# Antibody Fv variants against a Kingella helix-turn-helix protein

The target was a DNA-binding helix-turn-helix protein from Kingella: MTTPTPPTPKQPRATKNKTTLSAQQRSAFRNQILRELWQGKLTQGQALKRLRIEMLGLKQAQFAKLVGISLPSLSNVENDRVVSVELINKAFKPFGVALSLVPMRFDEMEAMF

The starting Fv, numbered sequentially along each chain, was: VH: QVQLQESGPGLVKPSETLSLTCTVSGFSLIWDFWHWVRQAPGKGLEWLGVIFQSENTYYNTPFTSRLTISVDTSKNQFSLKLSSVTAADTAVYYCARNAVFVMDHWGQGTLVTVSS VL: EIVLTQSPDFQSVTPKEKVTITCRASQSISEDFHWYQQKPDQSPKLLIKHISTLQSGIPSRFSGSGSGTDFTLTINSLEAEDAATYYCQQIDFSSVTFGQGTKLEIK

In silico complex, binder last:
């Protein structure tokens, strides 16, 4: 026999603290989330969800409209389902990042930088 | 502190383009939504449109064919162009910051008169 | 498109009395509903945010309530400096609607 599900807490709005943060502080926050993604501490979907809520304070439907993808497509991105690179790039564009091909060989990558 | 200041010509001839700039200090434009709102003499507030970053614009339906909002991040400014103006476009024009669905900062407004 | 209709358009009121202004939306709207006060020759000033939260520095005689399609601004014990035009607003990042305004004058 299943126990009653406790009420889901209301999703906190990042908004109350956002209005006092400087542009530098908000860029640093974005960079921290992206760094955690690179370190494997967040999935792509988890990172996008945090950026959407904590930086922009947008609901999924609002964010989907902003980046020009359907709400089901955004849900798929945020839940780490298989989607096109195009959809991922549209979703991450407001945050200044995109998927790209990079050389697999270290000497070729180093030469580029 | 955040300050918004509208600037531009106070007089525009009919059929020409109304052009205004909002200079923002205290906040970067990148992470907030930036609006234009106008108020004709003796009338209510009318929302014109919004820009997010350089490319995400949304315009109020009556203005979609005449209105352009743009950003110059190097000057921390955003701008309004309204083409083919008539006397009905005479109004005080305000710029405003939308921080998480609250217009918490407004410019002082600038009167633009459309007259021959 | 959401239309906000305020009532009344104009009211002349006696100081110390309670004033109620209503705002009705053409369809249900979320908590992103605000009230602004505008005095002559001034920019609009945020008065109440998110239906019922007073903005910092706003006197406690102002209050807001409502949900769905029906919202109310109340001024308990009107003061002379409250003579102004009041606007309701719904806002989304891509769409903003204001009510037509309610002008309050002191008798």
């Amino acid at each position: 026999m299943t126990t009653p599900t406790p009420p889901t807490p209301k999703q906190p709005r990042a908004t109350k603290n956002k209005t006092t943060l400087s542009a530098q502080q908000r860029s640093a926050f974005r960079n921290q989330i992206l760094r955690e993604l690179w370190q494997g501490k967040l999935t792509q979907g988890q990172a996008l969800k945090r950026l959407r809520i904590e930086m922009l304070g947008l609901k999924q439907a609002q964010f989907a409209k902003l980046v020009g993808i359907s709400l089901p497509s955004l849900s798929n991105v945020e839940n780490d389902r298989v989607v096109s690179v195009e959809l991922i790039n549209k979703a991450f564009k407001p945050f200044g990042v995109a998927l790209s091909l990079v050389p697999m060989r270290f000497d070729e990558m180093e030469a580029m930088f | 502190q955040v300050q918004l200041q509208e600037s531009g010509p106070g007089l525009v001839k009919p059929s020409e383009t109304l052009s205004l700039t909002c200079t923002v200090s205290g906040f970067s434009l990148i992470w907030d939504f930036w609006h234009w709102v106008r108020q004709a003499p003796g009338k209510g507030l009318e929302w014109l449109g919004v820009i997010f970053q350089s490319e995400n614009t949304y315009y109020n339906t009556p203005f979609t064919s005449r209105l352009t909002i743009s950003v110059d991040t190097s000057k921390n400014q955003f701008s309004l162009k309204l083409s083919s103006v008539t006397a009905a476009d005479t109004a005080v024009y305000y710029c405003a910051r939308n921080a998480v669905f609250v217009m918490d900062h407004w410019g002082q407004g600038t009167l633009v008169t459309v007259s021959s | 498109e959401i239309v906000l209709t305020q009532s009344p358009d104009f009211q002349s009121v006696t100081p110390k009395e309670k004033v109620t202004i209503t705002c009705r939306a053409s369809q249900s709207i979320s908590e992103d509903f605000h009230w602004y006060q505008q005095k002559p020759d001034q920019s609009p000033k945020l008065l109440i945010k998110h239906i019922s939260t007073l903005q910092s520095g706003i006197p406690s005689r102002f209050s807001g309530s409502g949900s769905g399609t029906d919202f109310t601004l109340t001024i308990n014990s009107l003061e002379a400096e409250d003579a102004a035009t009041y606007y309701c607003q719904q806002i989304d990042f891509s769409s903003v609607t204001f009510g037509q305004g309610t002008k309050l004058e002191i008798k």

All structures and binding effects here were computed rather than measured, so experiments might show something different.

## Heavy-chain CDR-H1 and CDR-H2

The first trial made heavy-chain D32H, which ranked far lower than the starting design. D32 had formed a salt bridge with target R26, and a mostly neutral histidine would be a poor replacement for that negative charge. The variant could not be placed reliably on the target, so this explanation remained an inference. The start stayed as the incumbent, the best design so far.

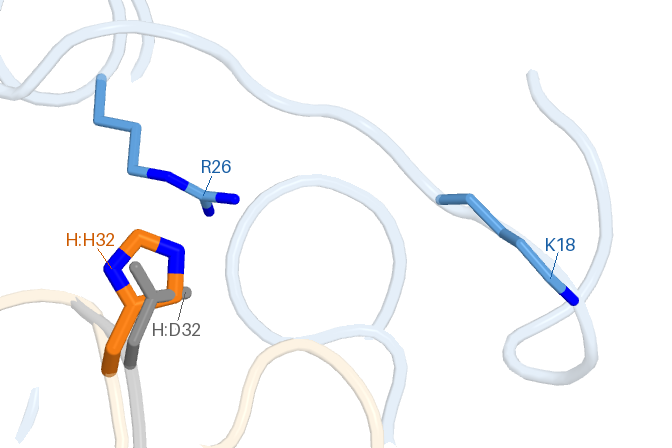
Heavy-chain D32H is shown with target K18 and R26, with the old side chain in gray, the new one in orange and target residues in blue. These views use one predicted model apiece and draw its polar contacts as dashes; the description keeps to bonds found in a majority of the models.

With heavy-chain N56Y, predicted binding was stronger. The asparagine had rested against target L66, while the tyrosine reached target P94 as well. Laying a ring across these nonpolar side chains probably outweighed the loss of a hydrogen bond between light-chain D92 and target Q62. This variant became the incumbent.

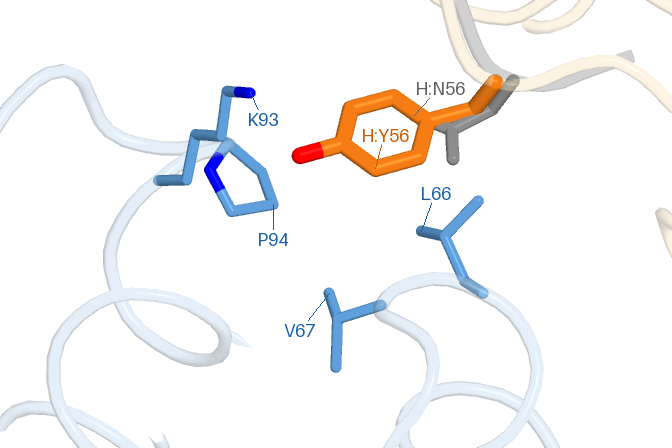
Heavy-chain N56Y is shown with target L66, V67, K93 and P94.

## The loops around target K65 and L66

Light-chain F93Y, in CDR-L3, left the ranking essentially unchanged and was not kept. Both rings lay against target Q62, K65 and L66. The tyrosine gave up target L58 but added a hydrogen bond to the backbone of target L66, which may have been a roughly even trade.

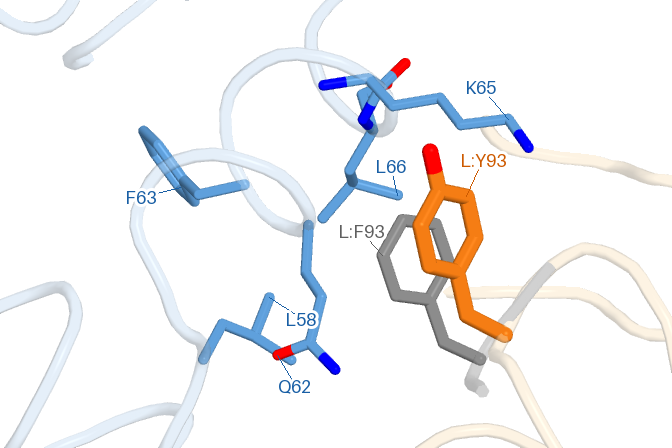
Light-chain F93Y is shown with target L58, Q62, F63, K65 and L66.

Next door, light-chain S94V underperformed the incumbent in silico and was dropped. The serine had touched target K65 and hydrogen-bonded to it, whereas valine made no lasting contact with the target. Valine has no hydroxyl to offer a lysine's amino group, which likely explained the decline.

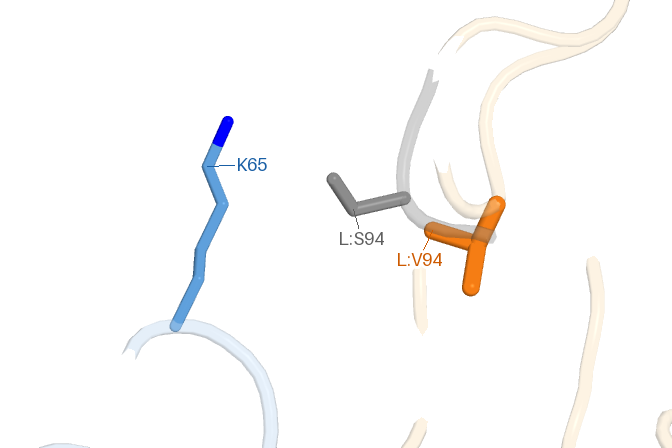
Light-chain S94V is shown with target K65.

Heavy-chain Y56T was predicted to bind worse. Threonine still touched target L66 but fell short of target P94, much like the original asparagine. This supported the idea that the tyrosine's reach mattered, and Y56 stayed.

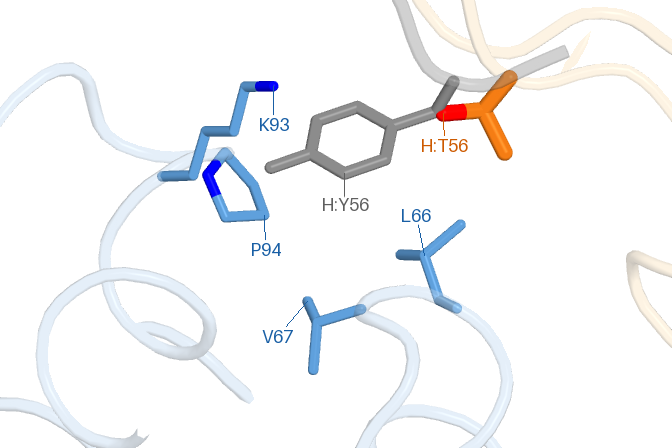
Heavy-chain Y56T is shown with target L66, V67, K93 and P94.

The next trial combined heavy-chain Y56F with light-chain S94T, and the predicted effect was negative. Phenylalanine kept target L66 and P94 and added target K93, while threonine touched target K65 without the serine's hydrogen bond. Gains elsewhere, including a salt bridge from light-chain D92 to target K65, did not rescue the pair. The missing hydrogen bond fitted the S94V result, but neither edit was tested alone, and both were discarded.

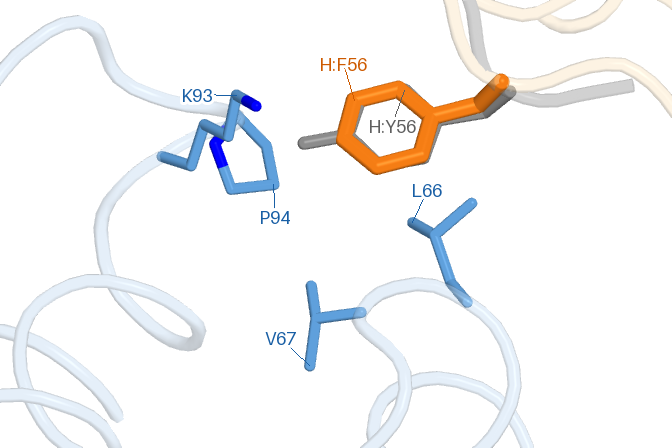
Heavy-chain Y56F is shown with target L66, V67, K93 and P94.

## The first and second loops of both chains

Light-chain S30T ranked level with the incumbent and was not carried forward. Serine and threonine each only grazed target K59, so exchanging one small, neutral hydroxyl side chain for another apparently changed little.

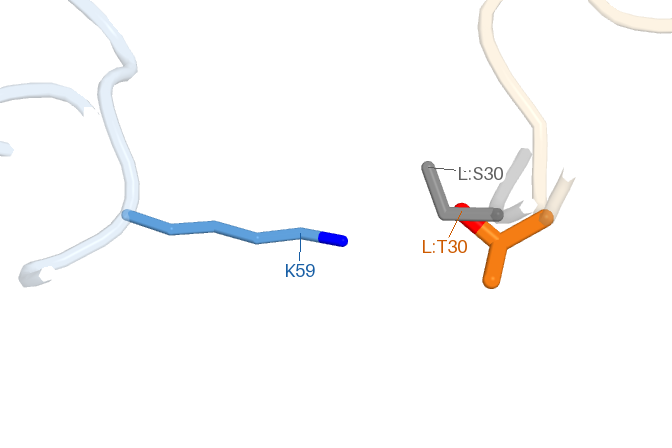
Light-chain S30T is shown with target K59.

When heavy-chain Y56R was paired with light-chain H50W, predicted binding was much weaker. In the incumbent, heavy-chain Y56 had covered target L66 and P94, and light-chain H50 had leaned on target K16. No dependable binding geometry emerged for the variant. Arginine may have been unwelcome near the target's lysines, or tryptophan may have been too bulky, but the trial could not separate these possibilities. Neither edit was kept.

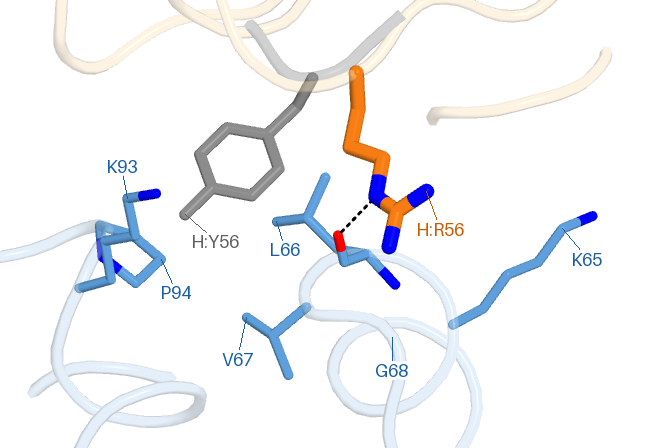
Heavy-chain Y56R is shown with target K65, L66, V67, G68, K93 and P94.

Heavy-chain W31V ranked lower, leaving the incumbent in place. The tryptophan had spread over target A23, R26, R30, M55 and F95 and hydrogen-bonded to target S27. Valine retained the contacts with target A23 and R26, including the backbone hydrogen bond to R26, and lost the rest. Hydrophobic character alone seemed insufficient without the indole's breadth and hydrogen-bonding ability.

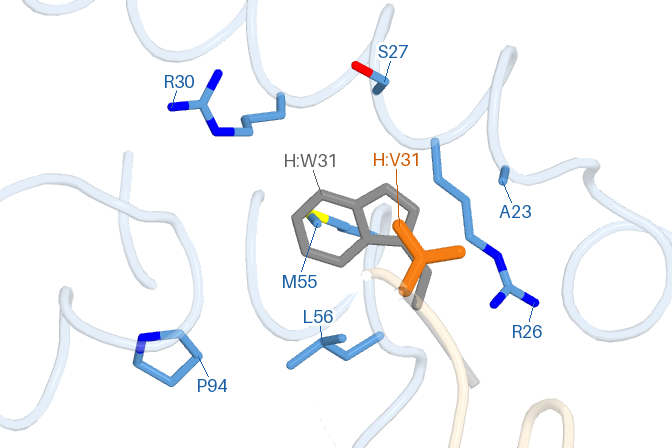
Heavy-chain W31V is shown with target A23, R26, S27, R30, M55, L56 and P94.

## CDR-H3 and the light chain along target E54 to L66

Heavy-chain V100R and light-chain E31D together outperformed the incumbent in silico. The valine had sat against target K18, T19 and G57, while the arginine hydrogen-bonded to the backbone of target E54, a role suited to its long, donor-rich side chain. Shortening light-chain E31 removed its salt bridge with target K59 and left no persistent contact there. Meanwhile, light-chain D92 regained its hydrogen bond to target Q62. Neither edit could be credited separately, and both entered the new incumbent.

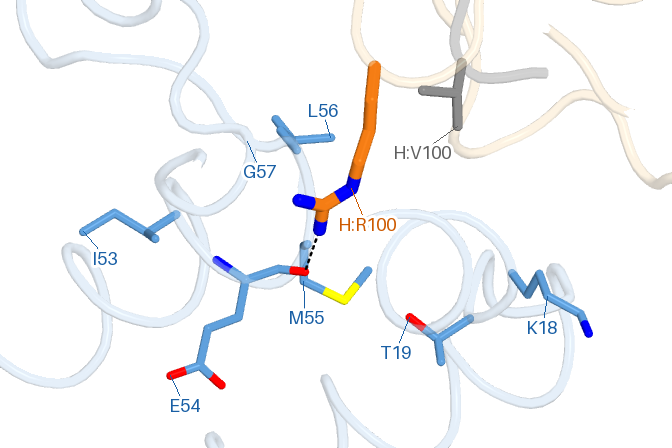
Heavy-chain V100R is shown with target K18, T19 and I53 through G57.

For light-chain F93N, the predicted effect was strongly negative. The phenylalanine had covered target L58, Q62, K65 and L66, but asparagine reached only Q62, touching it and hydrogen-bonding to its backbone. A new salt bridge between light-chain D32 and target K59 did not compensate. Since tyrosine had been tolerated here, the broad aromatic surface was probably the important feature, and F93 stayed.

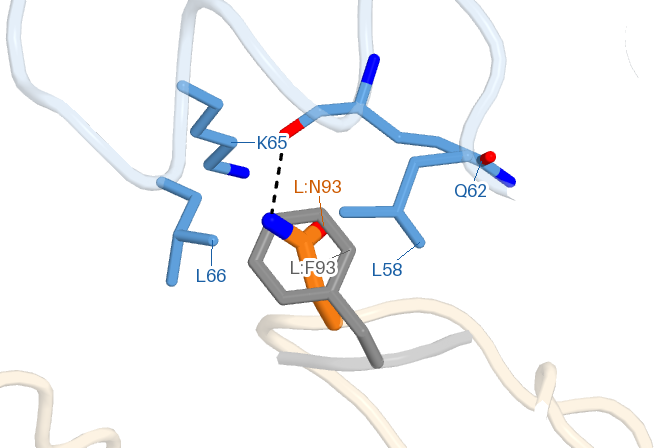
Light-chain F93N is shown with target L58, Q62, K65 and L66.

Light-chain S30D was predicted to bind better and joined the incumbent. The serine had no stable target contact at this stage, whereas aspartate formed a salt bridge with target K59, the lysine previously paired with light-chain E31. Charge was the likely advantage, given that neutral threonine had made no difference, although that trial had used an earlier incumbent.

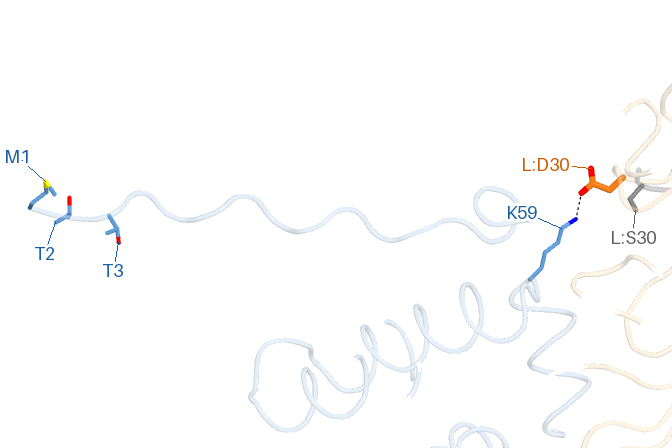
Light-chain S30D is shown with target M1, T2, T3 and K59.

## The heavy-chain aromatic surface

Heavy-chain Y58F, in CDR-H2, ranked higher and was carried forward. The tyrosine had touched target L66 and hydrogen-bonded to the backbone of target K65 and L66. Phenylalanine lost those bonds but nestled against both residues, and heavy-chain F27 gained contact with target A23. A hydroxyl must shed water to enter an interface, so its bonds may not have repaid that cost, though the contacts alone did not settle this.

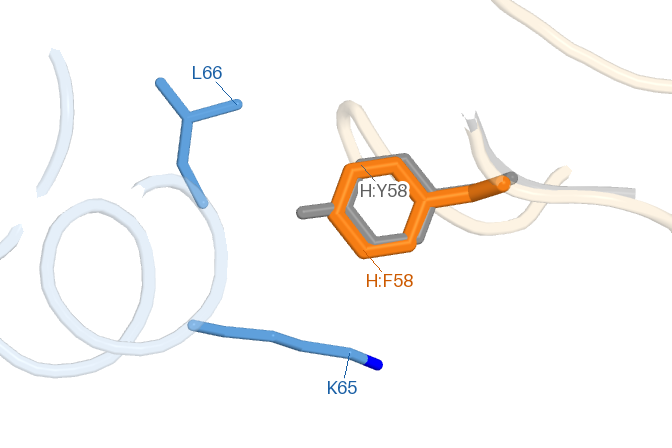
Heavy-chain Y58F is shown with target K65 and L66.

With heavy-chain F101M, predicted binding was about the same, and the incumbent stood. Methionine preserved the contact with target L58 and added target Q62, amid mixed changes elsewhere: for example, light-chain D31 paired with target K59, while light-chain D92 lost its hydrogen bond to target Q62. A flexible hydrophobic side chain appeared able to stand in for this ring.

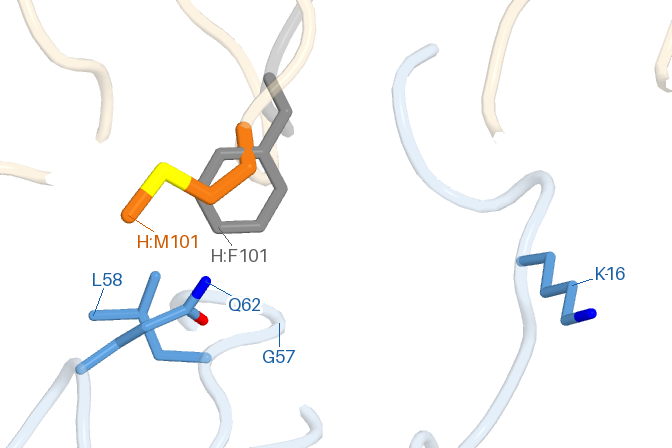
Heavy-chain F101M is shown with target K16, G57, L58 and Q62.

Heavy-chain F52V underperformed by a wide margin in silico and was rejected. The phenylalanine had bridged target L56 and L66, but valine reached only L66. Nearby, heavy-chain F33 switched from target L66 to L58, and heavy-chain W31 lost target F95. Although heavy-chain Q53 picked up target L56, the smaller residue probably left this hydrophobic cluster poorly filled.

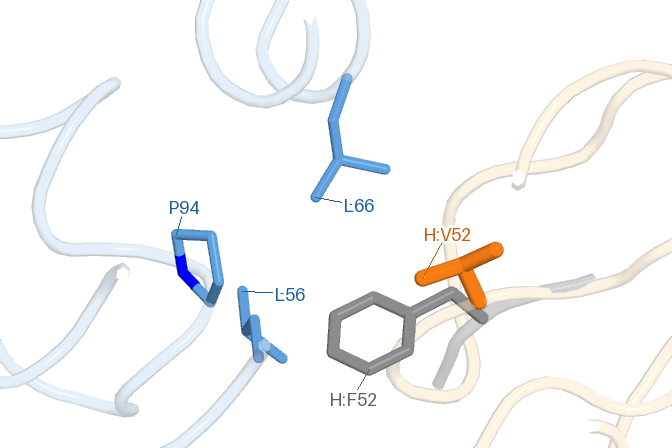
Heavy-chain F52V is shown with target L56, L66 and P94.

Heavy-chain W31A was predicted to bind far worse and was not kept. Of the tryptophan's wide footprint, alanine retained only a contact with target R26, without the hydrogen bonds. Heavy-chain F27 also came away from target S22 and A23. Alongside the milder decline with valine, this suggested that the penalty grew as the side chain shrank.

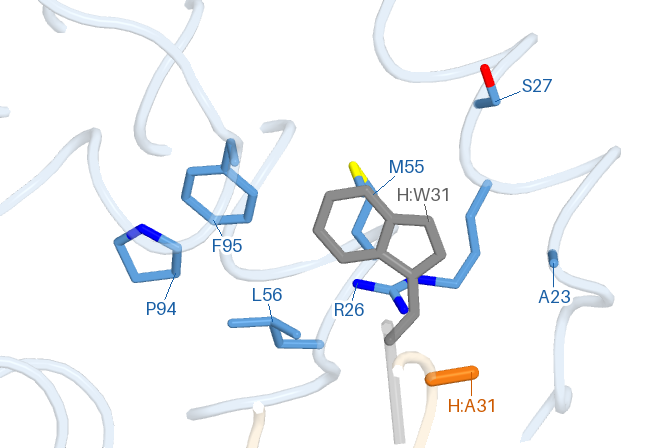
Heavy-chain W31A is shown with target A23, R26, S27, M55, L56, P94 and F95.

## The interface as a whole

The best design overall carried heavy-chain N56Y, Y58F and V100R with light-chain S30D and E31D. It ranked far higher than the start, and its interface was predicted with confidence.

Its sequence was: VH: QVQLQESGPGLVKPSETLSLTCTVSGFSLIWDFWHWVRQAPGKGLEWLGVIFQSEYTFYNTPFTSRLTISVDTSKNQFSLKLSSVTAADTAVYYCARNARFVMDHWGQGTLVTVSS VL: EIVLTQSPDFQSVTPKEKVTITCRASQSIDDDFHWYQQKPDQSPKLLIKHISTLQSGIPSRFSGSGSGTDFTLTINSLEAEDAATYYCQQIDFSSVTFGQGTKLEIK

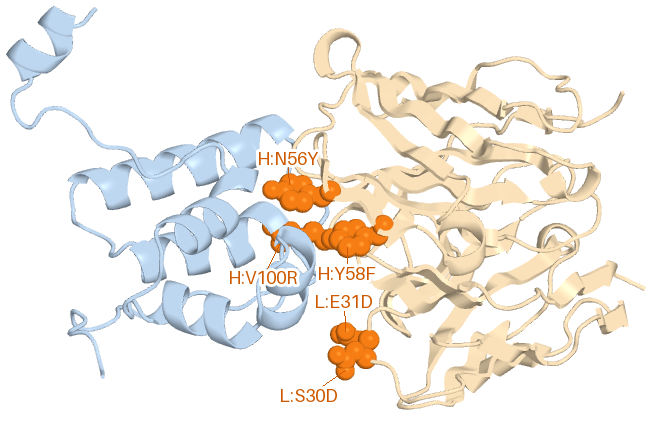
The final complex is shown with the target in pale blue, the binder in pale orange and the side chains that differ from the start as orange spheres.

The predictions favored large aromatic side chains at the core of the interface: heavy-chain W31 against the target helix bearing A23 to R30, heavy-chain F52 across target L56 and L66, and phenylalanine or tyrosine at light-chain 93 over target Q62, K65 and L66. They also preferred tyrosine at heavy-chain 56, reaching target P94, and phenylalanine over tyrosine at heavy-chain 58. Heavy-chain 101 accepted either phenylalanine or methionine against target L58.

Around that core, the predictions favored acidic or polar partners for the target's basic residues: heavy-chain D32 for target R26, light-chain D30 for target K59 and light-chain S94 for target K65. Heavy-chain R100 and light-chain D31 were supported only as a pair. The changes to avoid, by these predictions, were swapping the rings at heavy-chain 31, 52 or 56 or light-chain 93 for small side chains, replacing heavy-chain D32 with histidine, putting valine at light-chain 94, and pairing heavy-chain Y56R with light-chain H50W or heavy-chain Y56F with light-chain S94T.